# Fitting an antibody to the charged helices of a STAS domain

The target, a STAS domain-containing protein, posed a problem of mixed chemistry. Its helices placed acidic and basic side chains close together, with histidines and nonpolar groups among them, so a charge that suited one residue risked repelling the next.

Target sequence: MRVLIRIDAVEKSARVNVRGVVTPANIRALHVVCRRVAAKLPGYEIVVDLAHARVTAEAMDDLHEHARRSVVSSGIDESVTPCQLRIVDPPEILRIKENA

Starting antibody Fv: VH: EVKLLESGGGLVKPGGSLKLSCTASGITLSENGMSWVRQIPEKRLEWVASIYIYSPPKYPDSVAGRFTISRDNVRNILYLQMSSLRSEDTALYYCARHDLLDYWGQGTLVTVSS VL: DIVMTQAAFSNPVTLGTSASISCRSTKSLLDDYGYYDLYWYLQKPGQSPQLLIYQANIRSSGVPNRFSSSGSGTDFTLRISRVEAEDVGVYYCAQYINKRYTFGGGTKLEIK

Here is the predicted structure of the unmutated complex.
């Protein structure tokens, strides 16, 4: 999994462009990246862009649940303005189907 | 405004089957995970099934292989197919939105008794 | 497997005073974002459960600020200041790990 971050100071957004394969085994690394971005760019929208990534169904559900459940923060420091998390889904051809 | 309404509960003999329904409005089931949670009378709440947007459903060991969660995205109806029912499955069954369990229906009573 | 433990009854409280309800887990509930995946629900008599607090300290929409939650690791407390008659019911804690929910046994709030 590779990550490239593009910052748009006008729109106050950080686009986290993901390449490679995203699975339950490596998704924690992506969460760490988002947390570090939130620490440096308080109040920004963080856009996790999976348009060019191969993503398992479980990883997709995990990311969407986190986006709905909470905003991304720098961890336990509640003085930092949290960031909103938005997910751009991969096209269906790049989605990895899970067996039961 | 989100509304969830369960139906299909009733009296069934041990070993029998029953299919519960949950009609949803104000949320779209194709875009939201959903759960079934049961409450044994005067006792604790127990999660019994979840269906997700992308991944396969999940169940606790207590019902795995006997219960099947499904949905009709066109009619916006959630289902719980229960089979090989036991007396310990007697409970009030709620449907709820999986995320946070923030919306709940009123529940439908399932009684498993001879 | 995570077990959530609550006492079945709180100490009875006088209207207008404070109540506290404890919840314990067998494992830390800290998530990857630095929040605790702990939830509080109230089930009033004859009603469905309703969400009060999520991620250990965030009040759900419409929940009065006299409800608060604190704690860390495996120990969590729901505090209700200025208890009102409408607060009567059973309070459940729950955790969410690996797409699964586990509930505590519930604590009944009683008013003198």
């Amino acid at each position: 999994m590779r990550v490239l971050i593009r910052i748009d100071a006008v729109e106050k957004s950080a686009r986290v462009n993901v390449r490679g394969v995203v699975t339950p085994a490596n998704i924690r690394a992506l969460h760490v990246v988002c947390r570090r971005v939130a620490a440096k760019l308080p109040g920004y929208e963080i856009v996790v862009d999976l348009a060019h990534a191969r993503v398992t169904a479980e990883a997709m559900d995990d990311l969407h649940e986190h986006a709905r459940r909470s905003v991304v923060s720098s961890g336990i420091d509640e003085s930092v303005t949290p960031c909103q998390l938005r997910i751009v889904d991969p096209p269906e051809i790049l989605r990895i189907k899970e067996n039961a | 405004e989100v509304k969830l309404l369960e139906s299909g509960g009733g009296l069934v003999k041990p070993g029998g089957s029953l299919k519960l329904s949950c009609t949803a409005s104000g949320i779209t089931l194709s875009e939201n995970g959903m759960s079934w949670v049961r409450q044994i009378p005067e006792k604790r709440l127990e999660w019994v099934a979840s269906i997700y947007i992308y991944s396969p459903p999940k169940y606790p060991d207590s019902v795995a292989g006997r219960f099947t969660i499904s949905r009709d995205n066109v009619r916006n109806i959630l289902y719980l197919q229960m089979s090989s029912l036991r007396s310990e499955d007697t409970a009030l069954y709620y449907c709820a939105r999986h995320d946070l369990l923030d919306y709940w229906g009123q529940g439908t009573l399932v009684t498993v008794s001879s | 497997d995570i077990v959530m433990t609550q006492a079945a009854f709180s100490n009875p409280v006088t209207l207008g005073t404070s109540a506290s309800i404890s919840c314990r887990s067998t494992k830390s509930l800290l998530d990857d974002y630095g929040y605790y995946d702990l939830y509080w629900y109230l089930q009033k008599p004859g009603q469905s459960p309703q969400l009060l607090i999520y991620q250990a300290n965030i009040r759900s929409s419409g929940v009065p600020n006299r409800f608060s939650s604190s704690g860390s690791g495996t120990d969590f407390t729901l505090r209700i200041s200025r208890v009102e008659a409408e607060d009567v019911g059973v309070y459940y804690c729950a955790q969410y790990i690996n797409k699964r929910y586990t509930f505590g046994g519930g604590t009944k709030l009683e008013i003198k």

The structures and binding effects reported here were predicted by computation, not measured. H: and L: mark the antibody's heavy and light chains, and unprefixed residues belong to the target. Numbering runs sequentially along each chain. Each design was built on, and compared with, the best design so far.

## Design 1: H:p.Ile53Lys, H:p.Tyr54Asn, L:p.Asp32Glu

I'd call H:p.Ile53Lys with H:p.Tyr54Asn and L:p.Asp32Glu a loser for predicted binding. In CDR-H2, the backbones of H:Ile53 and H:Tyr54 had hydrogen-bonded to Asp61, while the tyrosine lay against Ala57, Met60 and Asp61 and bonded to Asp89. L:Asp32 had only grazed Arg28 and Arg35. The mutant could not be placed reliably, leaving the cause unresolved.

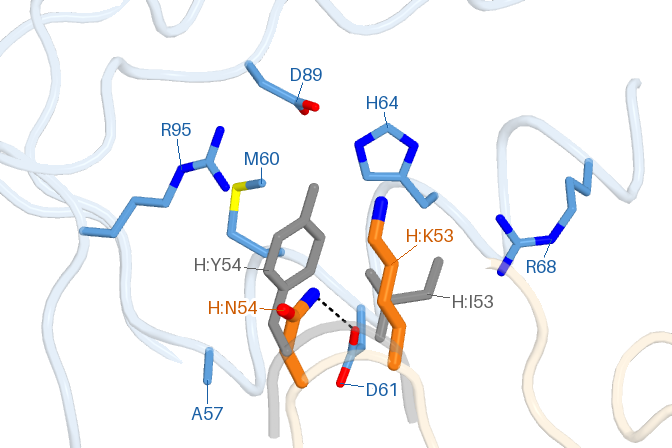
H:p.Tyr54Asn and H:p.Ile53Lys near Ala57, Met60 and Asp61, with old side chains gray, new ones orange and target residues blue. In every panel, a dashed line is a polar contact in that particular model; the text follows the consensus of the predictions, so the two can differ.

## Design 2: H:p.Pro56Ala, H:p.Leu100Phe, L:p.Tyr39Phe

Per the model, H:p.Pro56Ala, H:p.Leu100Phe and L:p.Tyr39Phe together probably left affinity unaltered. H:Ala56 made a backbone hydrogen bond to Glu98, where proline had rested, and H:Phe100 lay against Arg69 as leucine had. L:Phe39 and L:Gln55 lost touch with Arg69. The starting design stayed.

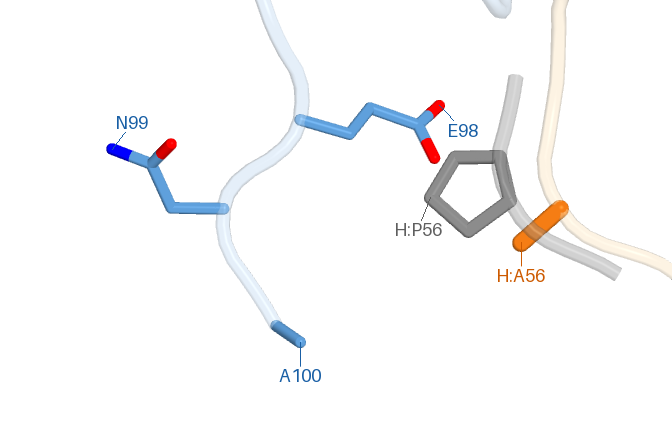
H:p.Pro56Ala near Glu98, Asn99 and Ala100.

## Design 3: H:p.Tyr54His, H:p.Pro56Arg, H:p.Lys58Arg

In the predictions, H:p.Tyr54His with H:p.Pro56Arg and H:p.Lys58Arg appeared neutral. H:His54 preserved the contacts with Ala57, Met60 and Asp61, but not Asp89. H:Arg56 added a backbone bond to Glu98, and H:Arg58 a salt bridge to Glu58, while H:Ile53 lost its bond to Asp61. Gains and losses may have cancelled, and nothing was kept.

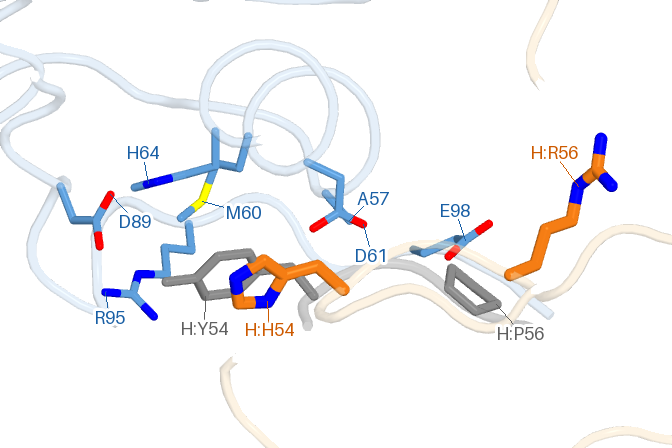
H:p.Tyr54His and H:p.Pro56Arg near Met60, Asp61 and Glu98.

## Design 4: H:p.Asp99Gln

H:p.Asp99Gln weakened predicted binding and was not kept. In CDR-H3, the aspartate had formed a salt bridge with Arg68 while sitting near the like-charged Glu65. A neutral amide removed both attraction and repulsion. No dependable complex emerged, suggesting that the attraction mattered more in this background.

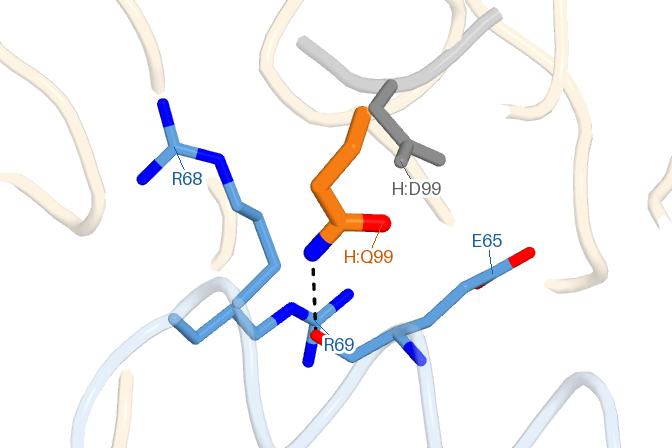
H:p.Asp99Gln near Glu65, Arg68 and Arg69.

## Design 5: H:p.Tyr52Thr, H:p.Ser55Asn

I'd call H:p.Tyr52Thr with H:p.Ser55Asn a heavy loser for computed binding. H:Tyr52 had only brushed Asp61 and Glu65, but H:Ser55 had nestled against Ala57 and Glu58, bonding to Asp61 through backbone and side chain. Asparagine may have fitted that space poorly, although the uncertain structure could not separate the two mutations.

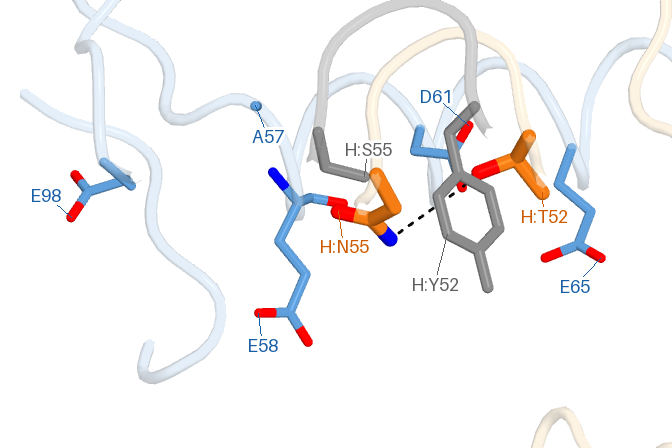
H:p.Ser55Asn and H:p.Tyr52Thr near Ala57, Glu58 and Asp61.

## Design 6: H:p.His98Tyr, L:p.Tyr39Val, L:p.Tyr96Asp

Per the model, H:p.His98Tyr, L:p.Tyr39Val and L:p.Tyr96Asp probably did not alter affinity. Position H:98 stayed marginal to Glu65. L:Asp96 traded tyrosine's hydrogen bond to Glu65 for a salt bridge with Arg69, which H:Asp99 also engaged. However, L:Val39 and L:Gln55 lost Arg69, and H:Arg97 approached the like-charged Arg68. The starting design stayed.

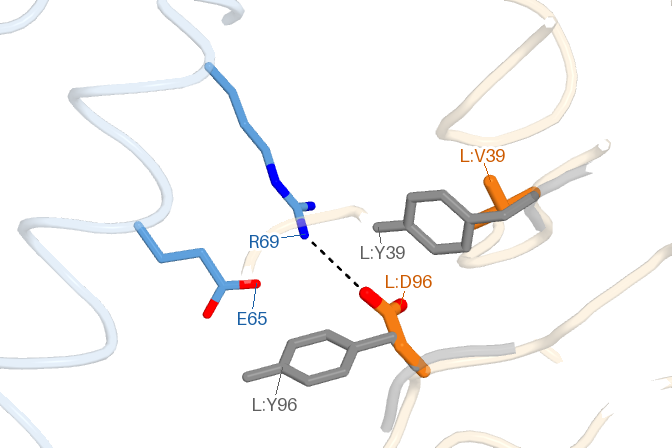
L:p.Tyr96Asp and L:p.Tyr39Val near Glu65 and Arg69.

## Design 7: H:p.Tyr54Leu, H:p.Ser55Ile, H:p.Asp99Glu

In the predictions, H:p.Tyr54Leu with H:p.Ser55Ile and H:p.Asp99Glu appeared to compromise binding severely. The mutations removed the ring beside Met60 and the hydroxyl bonded to Asp61, and lengthened the acid between Glu65 and Arg68. With no trustworthy pose, any of these could have been responsible.

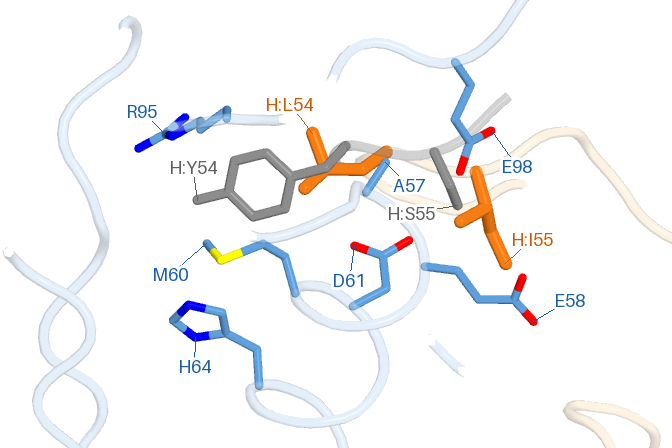
H:p.Tyr54Leu and H:p.Ser55Ile near Ala57, Met60 and Asp61.

## Design 8: H:p.Glu31Asp, L:p.Asp32Glu, L:p.Tyr33Asn

H:p.Glu31Asp, L:p.Asp32Glu and L:p.Tyr33Asn left predicted binding about unchanged and were not kept. H:Asp31 came within grazing distance of Arg68, and L:Glu32 gained a backbone bond to Arg28. The smaller L:Asn33 touched His31 but no longer His66, perhaps offsetting those gains.

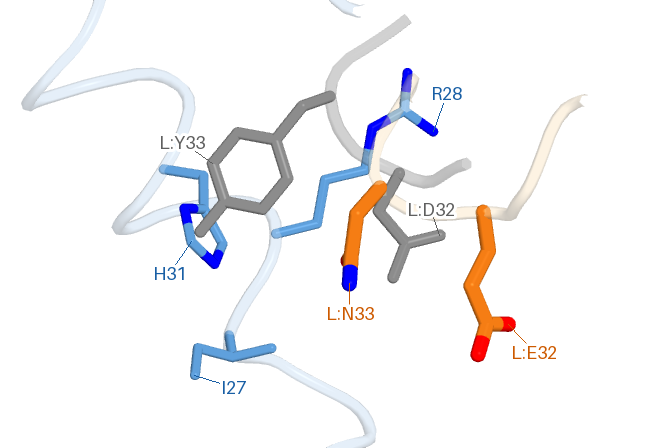
L:p.Tyr33Asn and L:p.Asp32Glu near Arg28 and His31, with the old binder laid onto the new pose.

## Design 9: H:p.Tyr54Arg

I'd call H:p.Tyr54Arg a major loser for modelled binding. Although Asp61 and Asp89 offered opposite charges, the complex could no longer be placed with confidence. A flexible cation was probably a poor substitute for a ring lying across Ala57 and Met60.

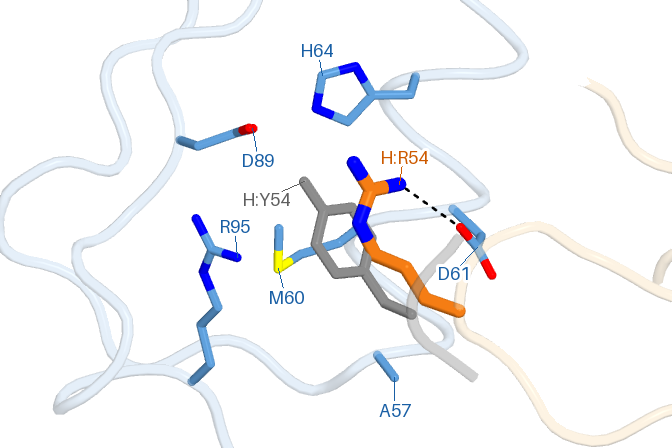
H:p.Tyr54Arg near Ala57, Met60, Asp61 and Asp89.

## Design 10: H:p.Asp99Gln, L:p.Asp32Ser, L:p.Tyr33Met

Per the model, H:p.Asp99Gln, L:p.Asp32Ser and L:p.Tyr33Met together probably boosted affinity, giving a new best design so far. H:Gln99 replaced the salt bridge with contacts to Glu65 and Arg68 and a bond to the Glu65 backbone. In CDR-L1, L:Ser32 settled against Arg28 and hydrogen-bonded to His31. L:Met33 reached beyond His31 and His66 to the nonpolar Cys34 and Leu85, and L:Asp31 bonded to His66. Because the glutamine had scored poorly alone, the light-chain pair presumably compensated for it or changed its setting.

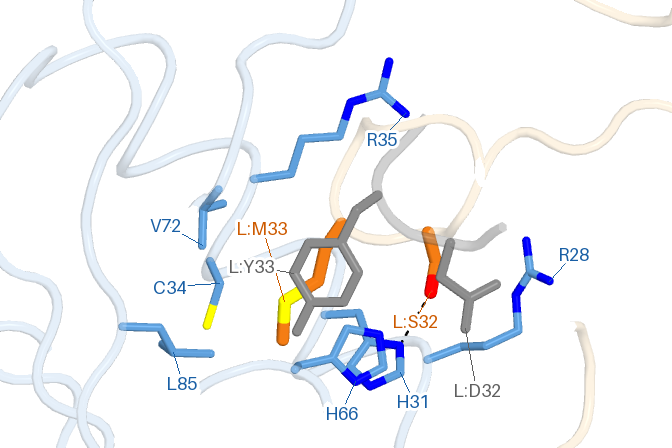
L:p.Tyr33Met and L:p.Asp32Ser near Arg28, His31, Cys34, His66 and Leu85.

## Design 11: H:p.Leu100Arg, L:p.Leu30Asn, L:p.Asp37Thr

In the predictions, H:p.Leu100Arg with L:p.Leu30Asn and L:p.Asp37Thr appeared to damage binding greatly. L:Thr37 gave up a salt bridge to Arg69, while H:Arg100 put positive charge near Arg68 and Arg69. Both changes plausibly ran against this basic patch. L:Asn30 also lost a faint contact with Arg35.

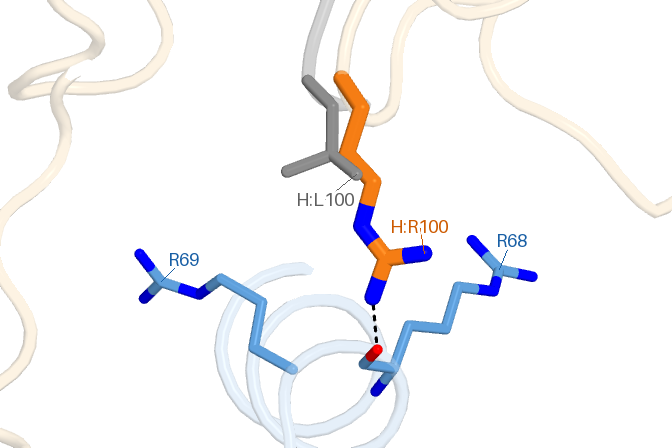
H:p.Leu100Arg near Arg68 and Arg69.

## Design 12: H:p.Gly33Pro, L:p.Tyr35Asn

H:p.Gly33Pro with L:p.Tyr35Asn strengthened predicted binding, and both were carried forward. H:Pro33 met Arg68, where glycine had made no lasting contact. L:Asn35 abandoned tyrosine's bonds to His66 and Arg69 for the Ser73 backbone. L:Asp31 switched from His66 to a salt bridge with Arg69, perhaps using the vacated room, and L:Lys99 gained one with Asp62. Neither mutation could be credited separately.

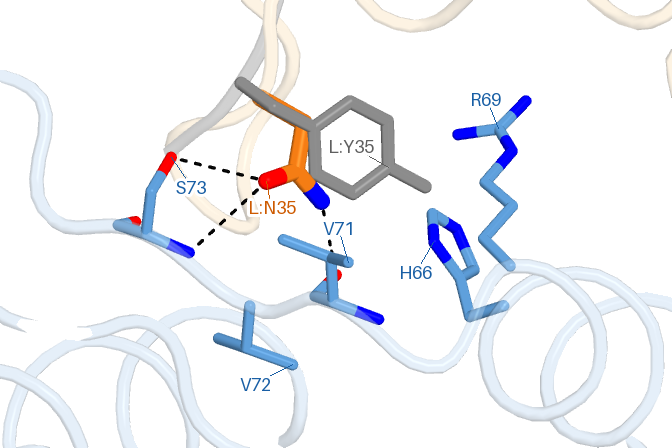
L:p.Tyr35Asn near His66, Arg69 and Ser73.

## Design 13: H:p.Ser55Thr, L:p.Asp37Ser, L:p.Tyr96Phe

I'd call H:p.Ser55Thr with L:p.Asp37Ser and L:p.Tyr96Phe a loser for expected binding. H:Thr55 retained serine's bonds to Asp61, although H:Ile53 lost its own. L:Ser37 forfeited the Arg69 salt bridge, and L:Phe96, lacking a hydroxyl, touched Glu65 without bonding to it. These polar losses probably outweighed the new contacts that L:Phe96 and H:Leu100 made with Arg69.

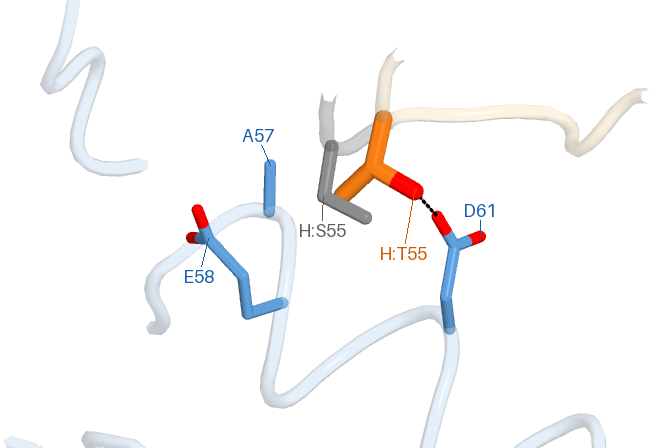
H:p.Ser55Thr near Ala57, Glu58 and Asp61.

## Design 14: L:p.Met33Tyr

Per the model, the reversion L:p.Met33Tyr probably lowered affinity, so methionine stayed. Both residues touched His31, Cys34, His66, Val72 and Leu85, and those contacts did not explain the difference. Elsewhere, the L:Asp31–Arg69 salt bridge and an H:His98–Glu65 bond vanished, while H:Gln99 bonded to Arg68. Flexible methionine may have let the loop seat better.

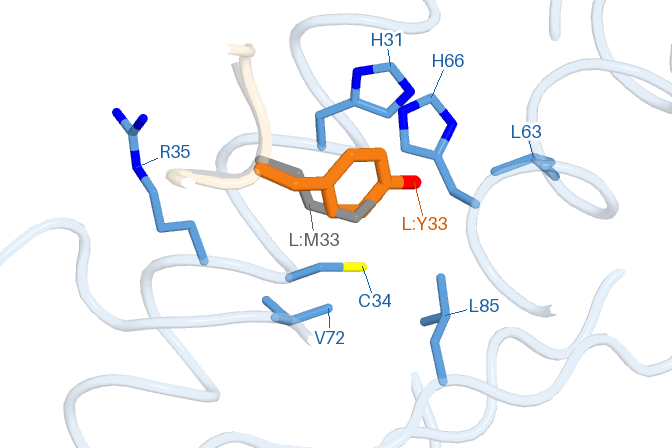
L:p.Met33Tyr near His31, Cys34, His66, Val72 and Leu85.

## Design 15: H:p.Tyr54Trp

In the predictions, H:p.Tyr54Trp appeared to boost binding, and it entered the best design so far. The indole kept tyrosine's contacts with Ala57, Met60 and Asp61, along with the backbone bond, and extended to His64. H:Gln99 also gained a hydrogen bond to Arg68. The broader ring probably covered this helix face more fully.

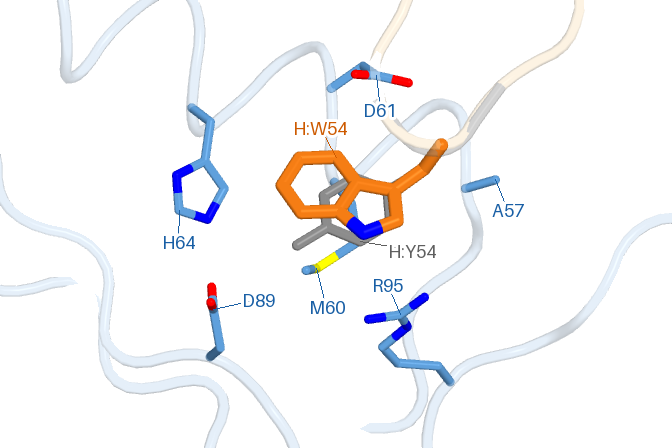
H:p.Tyr54Trp near Ala57, Met60, Asp61 and His64.

## Design 16: L:p.Asn35Trp, L:p.Lys99His

L:p.Asn35Trp with L:p.Lys99His left computed binding essentially unchanged, and neither was kept. L:Trp35 exchanged hydrogen bonds to Ser73 and the Val71 backbone for packing against His66, Arg69 and Ser70. L:His99 replaced salt bridges to Asp62 and Glu65 with hydrogen bonds, and L:Asp31 regained His66. The two arrangements seemed comparable.

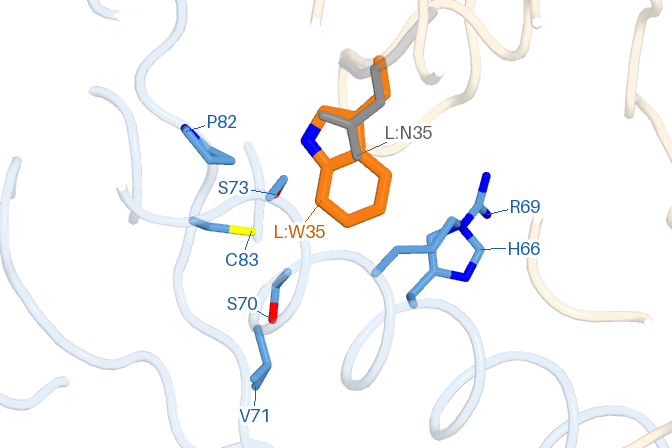
L:p.Asn35Trp near His66, Arg69, Ser70 and Ser73.

## Design 17: H:p.Tyr52Ser, H:p.Trp54Tyr

I'd call H:p.Tyr52Ser with H:p.Trp54Tyr a loser for predicted binding. H:Ser52 scarcely reached Asp61, against which tyrosine had rested. H:Tyr54 lost His64, and the H:Gln99–Arg68 bond disappeared. Undoing the tryptophan could alone have explained the decline, so the serine's share remained uncertain.

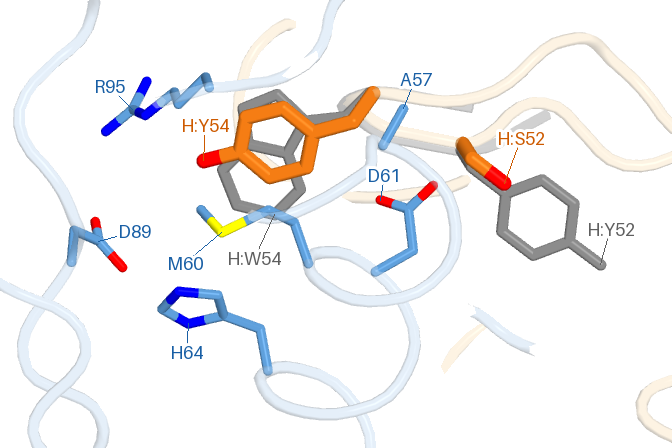
H:p.Trp54Tyr and H:p.Tyr52Ser near Met60, Asp61 and His64.

## The final design

Design 15 was the best overall, with a confidently modelled interface and far better predicted binding than the start. It carried H:p.Gly33Pro, H:p.Tyr54Trp, H:p.Asp99Gln, L:p.Asp32Ser, L:p.Tyr33Met and L:p.Tyr35Asn.

Final sequence: VH: EVKLLESGGGLVKPGGSLKLSCTASGITLSENPMSWVRQIPEKRLEWVASIYIWSPPKYPDSVAGRFTISRDNVRNILYLQMSSLRSEDTALYYCARHQLLDYWGQGTLVTVSS VL: DIVMTQAAFSNPVTLGTSASISCRSTKSLLDSMGNYDLYWYLQKPGQSPQLLIYQANIRSSGVPNRFSSSGSGTDFTLRISRVEAEDVGVYYCAQYINKRYTFGGGTKLEIK

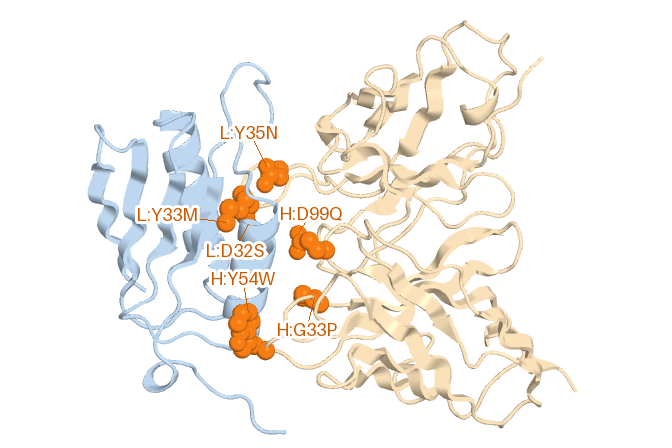
The final complex, with the target pale blue, the binder pale orange and side chains differing from the start as orange spheres.

## What the target wanted from a binder

The predictions favored an aromatic ring at H:54, preferably tryptophan, across Ala57, Met60 and His64, with the surrounding backbone and a small hydroxyl residue at H:55 bonding to Asp61. At L:33 they preferred methionine to tyrosine against His31, Cys34, His66 and Leu85. L:Ser32, L:Asn35 and H:Pro33 belonged to favorable combinations, while H:Gln99 was favorable only in company.

The preferred design also matched charges locally: L:Asp31 and L:Asp37 faced Arg69, L:Lys99 faced Asp62 and Glu65, and the L:Tyr96 hydroxyl bonded to Glu65. The clearest thing to avoid was arginine at H:54. With less certainty, because these came in combinations, the predictions also disfavored removing the acid at L:37, placing arginine at H:100, shrinking H:Tyr52, and putting asparagine or isoleucine at H:55.